# Binding a PqqD Family Protein: Grease and Acid on a Helical Face

How does a small protein hold a surface that is partly oily and partly acidic? The target is a PqqD family protein from a Flavobacteriaceae bacterium, possibly one domain of it. The binder is a 90-residue helical miniprotein. Both the structures and the verdicts on binding here are computed predictions; none of them has been measured.

Target sequence: MNKITKIKITKEEYKNISKYTAIPIGIVFLEEKKGCYLQGNKEDFEKLLDKLSNYFVEHGTDKKEEINAIGYNIERLIDKLSIIYDEN

Starting binder: MKSIEEFKKEVKEHEVKDDDEVGKKIKNKILFYISLIEKAKDNEEKLEVAKKIKAGAKYSKKLLAEEPEKYKDLVNLVDVLEEHADELEQ

The target's site is mostly helical. Leu49, Phe56, Val57, Ile78 and Tyr85 offer apolar or aromatic surface, while Glu46, Asp50, Glu65, Glu66, Glu75, Asp79 and Glu87 surround it with negative charge. A binder must cover the first group without leaving the second unanswered. The starting design sets Phe32 on helix 2 against Leu49, Ile78 and Tyr85, Ala55 on helix 3 against Phe56, and several lysines near the acids.

Each trial makes one substitution in the baseline, the best design so far. A substitution is carried forward only if the prediction favors it over that baseline.

## Helix 2, helix 3 and an outlying loop

True or false: asparagine 28 to histidine, on helix 2, would cost the binder some of its predicted binding to the target.

False; predicted binding is retained, and the baseline keeps Asn28. Asparagine packs against the target's Ser82, Tyr85 and Asp86. Histidine keeps all three and adds Ile83. Both side chains are polar and of moderate size, which probably explains why so little changes.

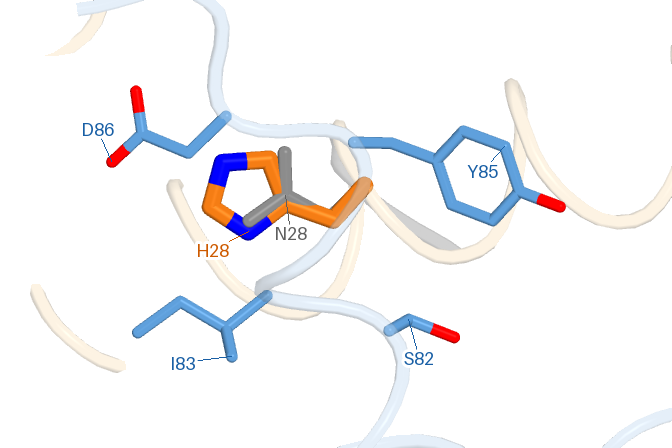
Asparagine 28 to histidine, with the old side chain in gray, the new one in orange and the target's Ser82, Ile83, Tyr85 and Asp86 in blue. Here and below, any dashes link polar atoms that lie close in one sampled model; the text counts only contacts that most of the models share.

May I ask you to tell me whether the alanine 55 to leucine variant, changed on helix 3, is predicted to bind the target less or more avidly than the baseline?

Far more avidly, so Leu55 joins the baseline. Alanine reaches only the target's Phe56; leucine packs on both Phe56 and Val57. The larger apolar side chain likely covers more of this oily patch. The gain comes even though Lys29 loses its packing on the target's Asp79 and Tyr33 its hydrogen bond to Glu75.

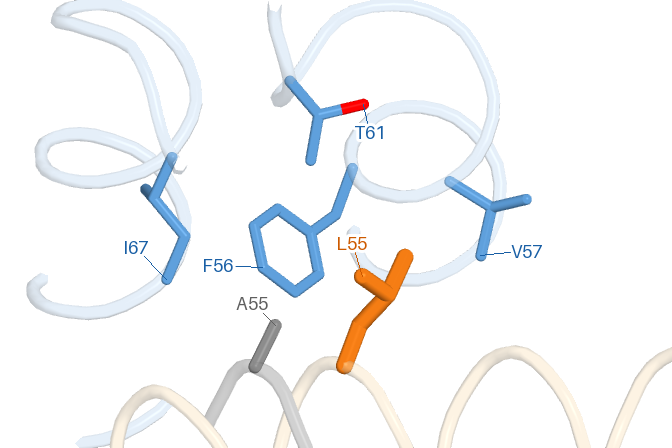
Alanine 55 to leucine, near the target's Phe56, Val57, Thr61 and Ile67.

Does phenylalanine 32 to histidine, at the middle of helix 2, confer improved recognition of the target?

No, predicted recognition worsens greatly, and Phe32 stays. Phenylalanine packs on the target's Leu49, Ile78 and Tyr85; histidine keeps Leu49 and Tyr85 but loses Ile78. Histidine is also aromatic, but it is smaller and more polar, probably a poor exchange among apolar neighbors.

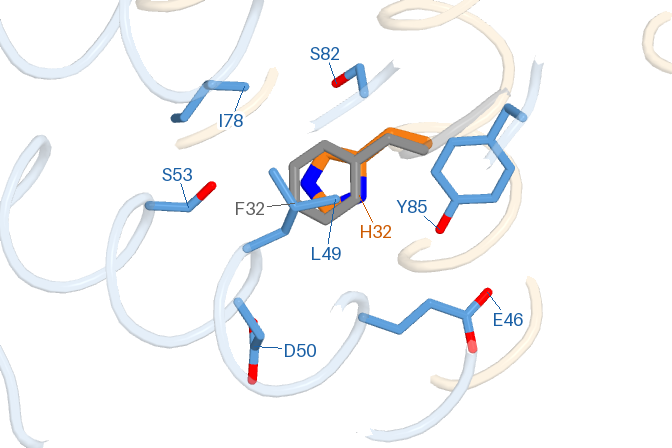
Phenylalanine 32 to histidine, with the target's Glu46, Leu49, Asp50, Ser53, Ile78, Ser82 and Tyr85.

Will valine 16 to isoleucine, in a binder loop, let the binder engage the target more strongly?

No, about as strongly, by prediction, and Val16 remains in the baseline. Neither side chain makes a steady contact with the target. The substitution adds a little apolar bulk away from the interface, so a neutral result is unsurprising.

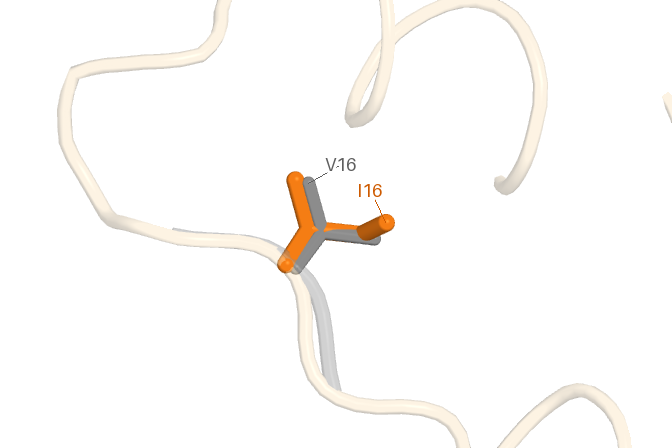
Valine 16 to isoleucine, with no target residue close enough to be drawn.

## The middle of helix 3 and the Tyr85 edge

Suppose lysine 52 to tyrosine, on helix 3, were present. Would this binder become a poorer predicted binder of the target?

Yes, a poorer one, so Lys52 stays. Lysine forms a salt bridge with the target's Asp50, hydrogen-bonds to Asn54, and packs on Ser53, Asn54 and Val57. Tyrosine packs on Ser53, Phe56 and Val57 and hydrogen-bonds to Glu75, but has no positive charge to offer Asp50. That loss may matter, though neighbors shift too: Lys39 trades Glu46 for Asp50, Lys51 trades Val57 for Glu65, and Leu55 leaves Val57.

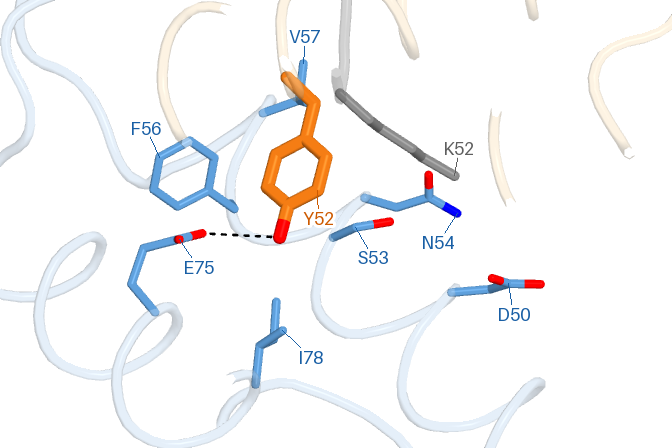
Lysine 52 to tyrosine, with the target's Asp50, Ser53, Asn54, Phe56, Val57, Glu75 and Ile78.

True or false: glycine 56 to arginine, also on helix 3, would cost the binder some of its predicted binding to the target.

True, and the predicted loss is large; the baseline keeps Gly56. Glycine lies beside the target's Phe56 and Glu75 with only marginal contact. Arginine packs on Glu75 and forms a salt bridge with it, yet Phe32 loses Ile78 and Leu55 loses Val57. The likely reason is bulk: a long side chain where there was none seems to disturb the apolar contacts around it.

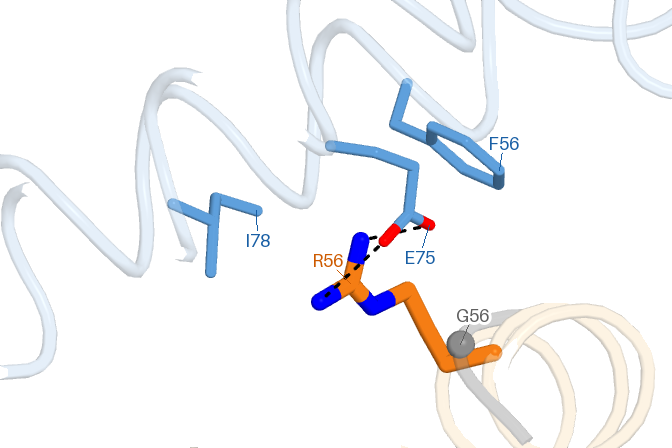
Glycine 56 to arginine, with the target's Phe56, Glu75 and Ile78.

May I ask you to tell me whether the leucine 31 to valine variant, changed on helix 2, is predicted to bind the target less or more avidly than the baseline?

Less avidly, and Leu31 is kept. Both side chains pack on the target's Tyr85, so the list of contacts alone does not separate them. Valine is shorter, and may simply cover less of that ring.

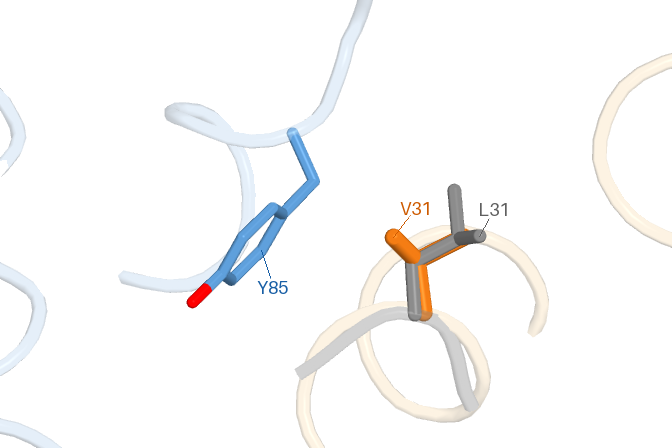
Leucine 31 to valine, beside the target's Tyr85.

Does lysine 58 to leucine, further along helix 3, confer improved recognition of the target?

No, predicted recognition worsens, so Lys58 stays. Lysine's side chain hydrogen-bonds to the backbone of the target's Glu65 and forms a salt bridge with Glu66. Leucine gives up both and packs on Ile67 instead, while Tyr33 gains a hydrogen bond to Glu75. Near two acids, losing the positive charge probably outweighs the new apolar contact.

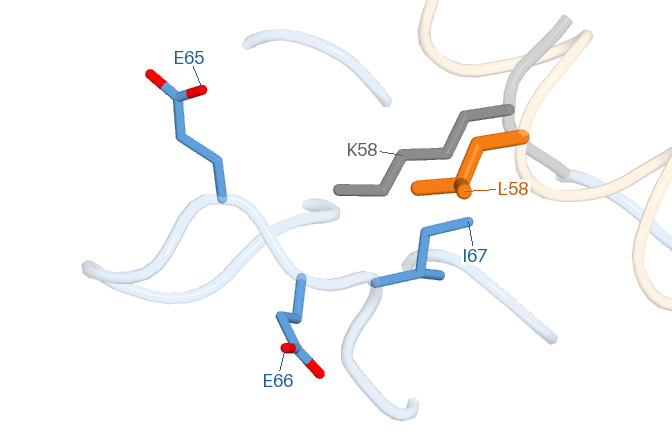
Lysine 58 to leucine, with the target's Glu65, Glu66 and Ile67.

## The ends of helix 3 and the Leu49 side

Will glutamate 48 to methionine, near the start of helix 3, let the binder engage the target more strongly?

Yes, more strongly, by prediction, and Met48 joins Leu55 in the baseline. Glutamate makes no steady contact with the target; methionine packs on Val57. A flexible apolar side chain plausibly suits that valine better than a charged one.

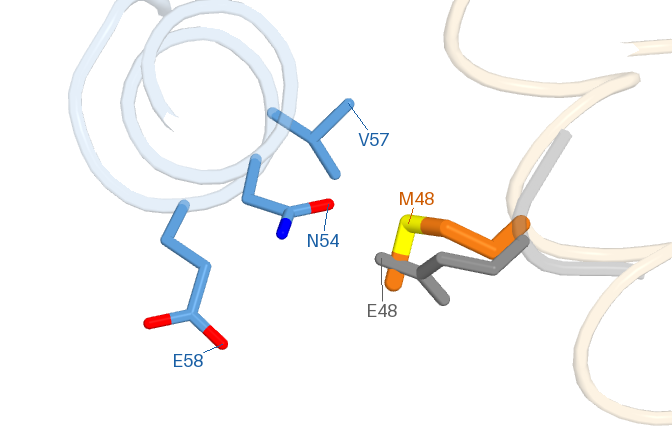
Glutamate 48 to methionine, with the target's Asn54, Val57 and Glu58.

Suppose phenylalanine 32 to leucine were present. Would this binder become a poorer predicted binder of the target?

Yes, a poorer one; Phe32 is kept. In this baseline phenylalanine packs on the target's Leu49, Ser53, Ile78 and Tyr85, whereas leucine holds only Leu49 and Tyr85. Ser35 also loses its hydrogen bond to Tyr85. Leucine is apolar but smaller and not aromatic, so it likely fills less of the space.

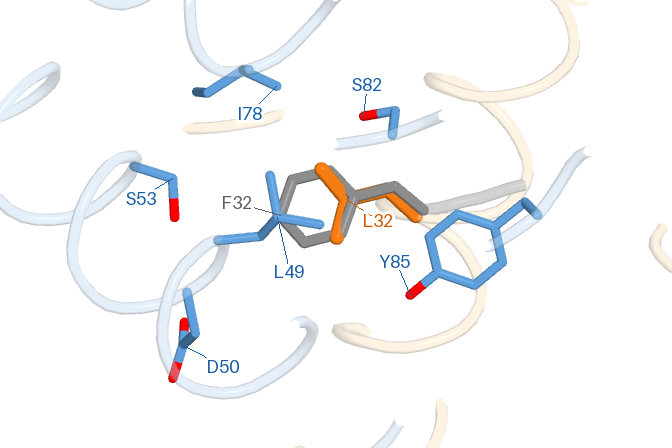
Phenylalanine 32 to leucine, with the target's Leu49, Asp50, Ser53, Ile78, Ser82 and Tyr85.

True or false: lysine 39 to histidine, toward the end of helix 2, would cost the binder some of its predicted binding to the target.

False; predicted binding is retained, though the baseline stays with Lys39. Lysine forms a salt bridge with the target's Glu46, and histidine makes no steady contact at all. This lone charge pair therefore seems to contribute little.

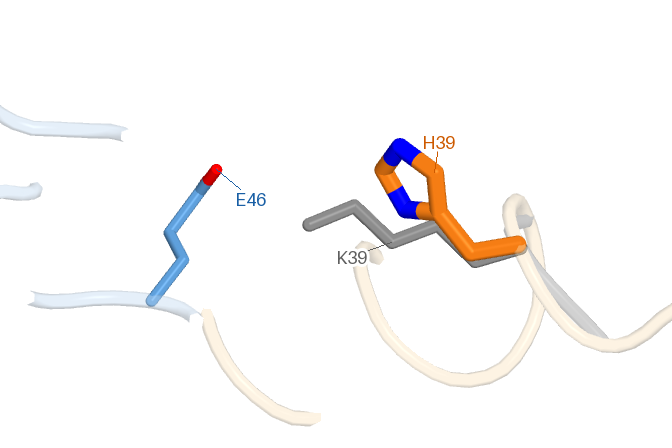
Lysine 39 to histidine, with the target's Glu46.

May I ask you to tell me whether the serine 60 to asparagine variant, changed on helix 3, is predicted to bind the target less or more avidly than the baseline?

More avidly, so Asn60 joins Leu55 and Met48 in the baseline. Serine has no steady contact, and asparagine only grazes the target's Glu75. Elsewhere Lys29 packs on Asp79 again, and Phe32 gains Asp50 but loses Ile78. These small shifts do not clearly explain the gain.

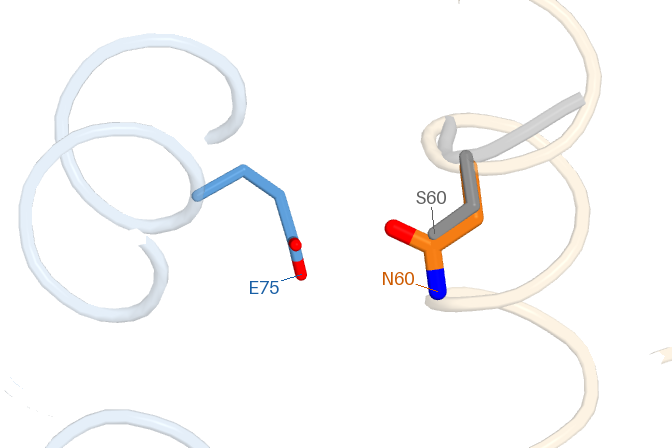
Serine 60 to asparagine, with the target's Glu75.

## Tyr72, Leu49 and the Val57 neighborhood

Does lysine 62 to glutamate, late in helix 3, confer improved recognition of the target?

No; predicted recognition is unaffected, and Lys62 stays. Lysine hydrogen-bonds to the target's Tyr72. Glutamate does the same and packs on the ring as well. The charge reverses, but the contact with Tyr72 survives, which may be what counts here.

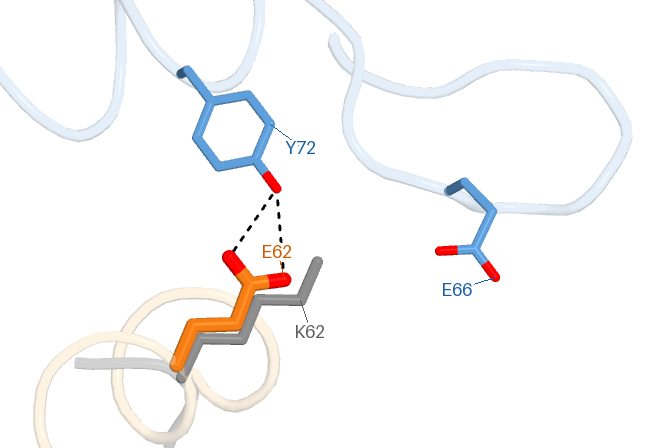
Lysine 62 to glutamate, with the target's Glu66 and Tyr72.

Will phenylalanine 32 to tryptophan let the binder engage the target more strongly?

No, about as strongly, by prediction, so Phe32 remains. Phenylalanine now packs on the target's Leu49, Asp50, Ser53 and Tyr85; tryptophan exchanges Asp50 for Ile78 and keeps the rest. Nearby, Lys29 loses Asp79, Leu36 loses Asp50 and Lys52 loses Val57. Another large aromatic side chain appears to do the same job.

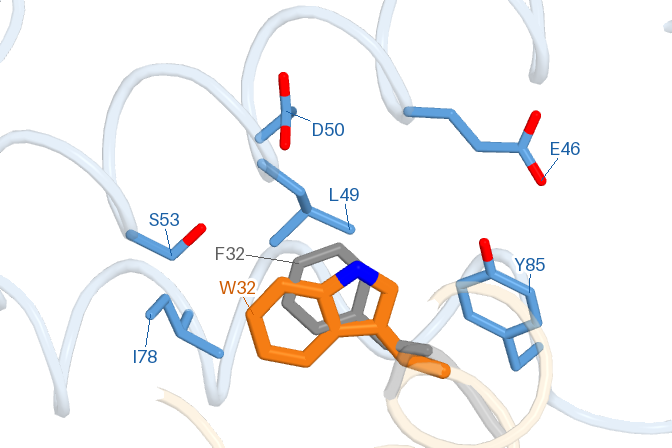
Phenylalanine 32 to tryptophan, with the target's Glu46, Leu49, Asp50, Ser53, Ile78 and Tyr85.

Suppose lysine 51 to arginine, on helix 3, were present. Would this binder become a poorer predicted binder of the target?

No, about as good as before, and Lys51 is kept. Lysine packs on the target's Val57; arginine does too, and adds a salt bridge with Glu65. Both side chains are long and positively charged, so the substitution is mild, and the extra charge pair brings no predicted gain.

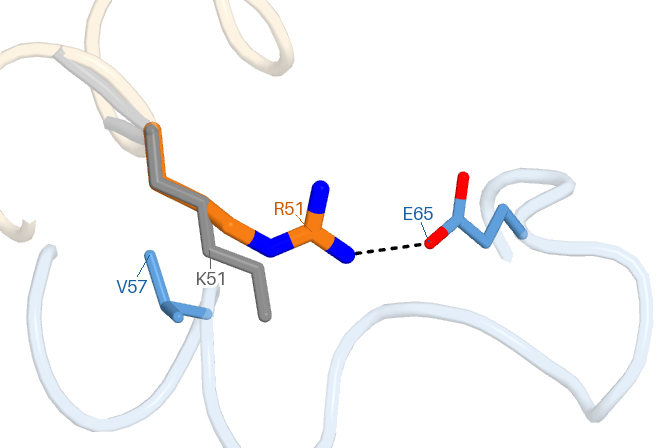
Lysine 51 to arginine, with the target's Val57 and Glu65.

True or false: tyrosine 59 to methionine, on helix 3, would cost the binder some of its predicted binding to the target.

False; predicted binding is retained, with Tyr59 left in the baseline. Tyrosine packs on the target's Ile67, Tyr72 and Glu75 and hydrogen-bonds to Asp79. Methionine loses that hydrogen bond but keeps the packing and adds Phe56. The added apolar contact may offset the lost polar one.

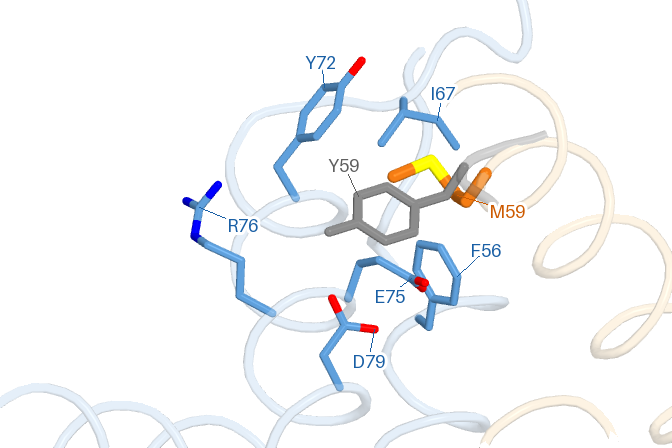
Tyrosine 59 to methionine, with the target's Phe56, Ile67, Tyr72, Glu75, Arg76 and Asp79.

## Val57, Tyr85 and Phe56 revisited

May I ask you to tell me whether the methionine 48 to glutamate variant is predicted to bind the target less or more avidly than the baseline?

Less avidly, so Met48 stays. Methionine packs on the target's Val57, and glutamate makes no steady contact. This reverses the earlier substitution in a baseline that now carries Asn60, and the preference for an apolar side chain holds.

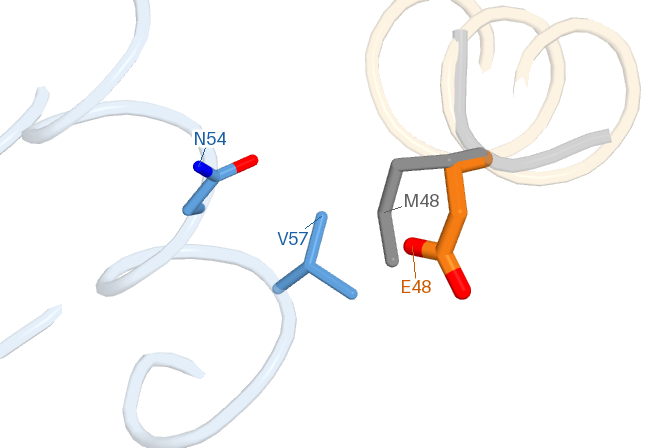
Methionine 48 to glutamate, with the target's Asn54 and Val57.

Does leucine 31 to lysine confer improved recognition of the target?

No; predicted recognition is unaffected, and Leu31 remains. Lysine still packs on the target's Tyr85, and its side chain hydrogen-bonds to that residue's backbone. Asn28 gains a hydrogen bond to Asp86. Lysine is long as well as charged, so length may matter more here than being apolar, which also fits the weaker prediction for valine.

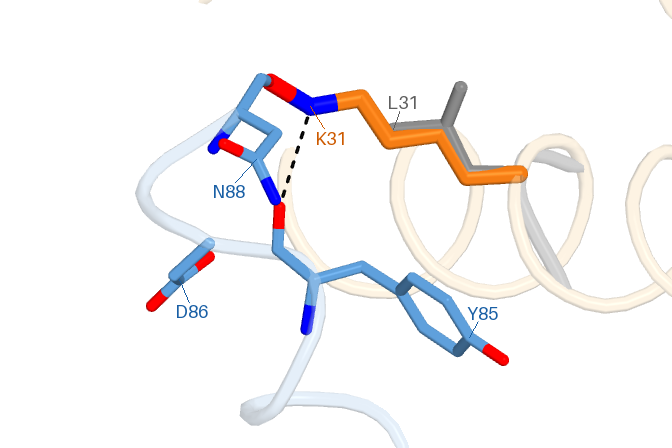
Leucine 31 to lysine, with the target's Tyr85, Asp86 and Asn88.

Will leucine 55 to valine let the binder engage the target more strongly?

No, less strongly, by prediction, and Leu55 is kept. Leucine packs on the target's Phe56 and Val57, while valine reaches only Phe56. Lys58 gains a salt bridge with Glu65, but this does not make up the difference. Valine is apolar too, so the shortfall is probably one of size.

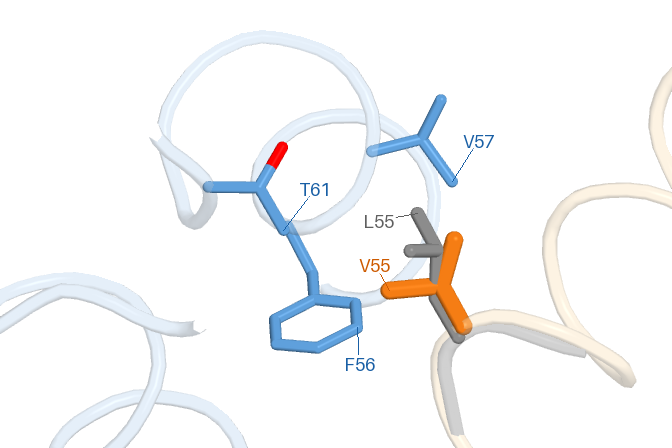
Leucine 55 to valine, with the target's Phe56, Val57 and Thr61.

## The whole interface

The overall best design is the baseline after the last trial: the starting binder with Leu55, Met48 and Asn60. It is predicted to bind far better than the start.

Final binder: MKSIEEFKKEVKEHEVKDDDEVGKKIKNKILFYISLIEKAKDNEEKLMVAKKIKLGAKYNKKLLAEEPEKYKDLVNLVDVLEEHADELEQ

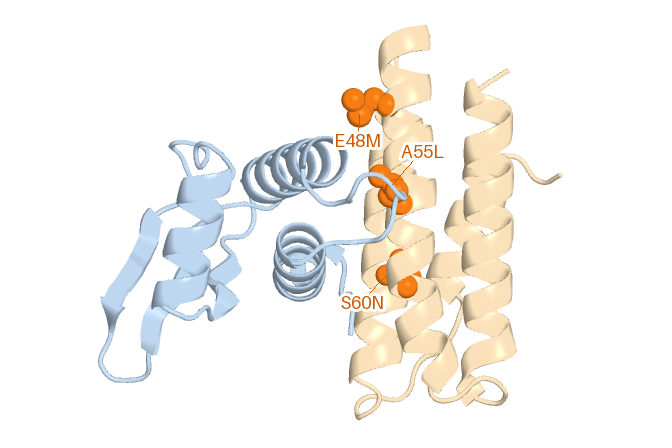
The whole final complex, with the target in pale blue, the binder in pale orange and the side chains that differ from the start as orange spheres.

## What this target wants from a binder

The predictions favor an apolar core with positive charge placed around it. Position 32 carries much of that core. It wants a large aromatic side chain, phenylalanine or tryptophan, against the target's Leu49 and Tyr85; leucine falls short and histidine far short. Position 55 wants leucine, which spans Phe56 and Val57 where alanine and valine reach only Phe56. Position 48 favors methionine on Val57 over glutamate, a preference seen in both directions.

Position 31 accepts leucine or lysine against Tyr85, but not the shorter valine. At positions 52 and 58, lysine is favored near Asp50 and near Glu65 and Glu66, and an uncharged replacement is predicted to weaken binding even when it finds new contacts. Not every charge matters equally: the salt bridge from position 39 to Glu46 looks dispensable, and one added from position 51 to Glu65 brings no gain.

Positions 28, 51, 59 and 62 tolerate the single substitution tried at each. Asparagine at position 60 is favored over serine, for reasons the contacts leave unclear. Above all, the predictions advise against bulk at position 56, where glycine lets helix 3 lie beside Phe56 and Glu75; arginine's new salt bridge there does not rescue the design.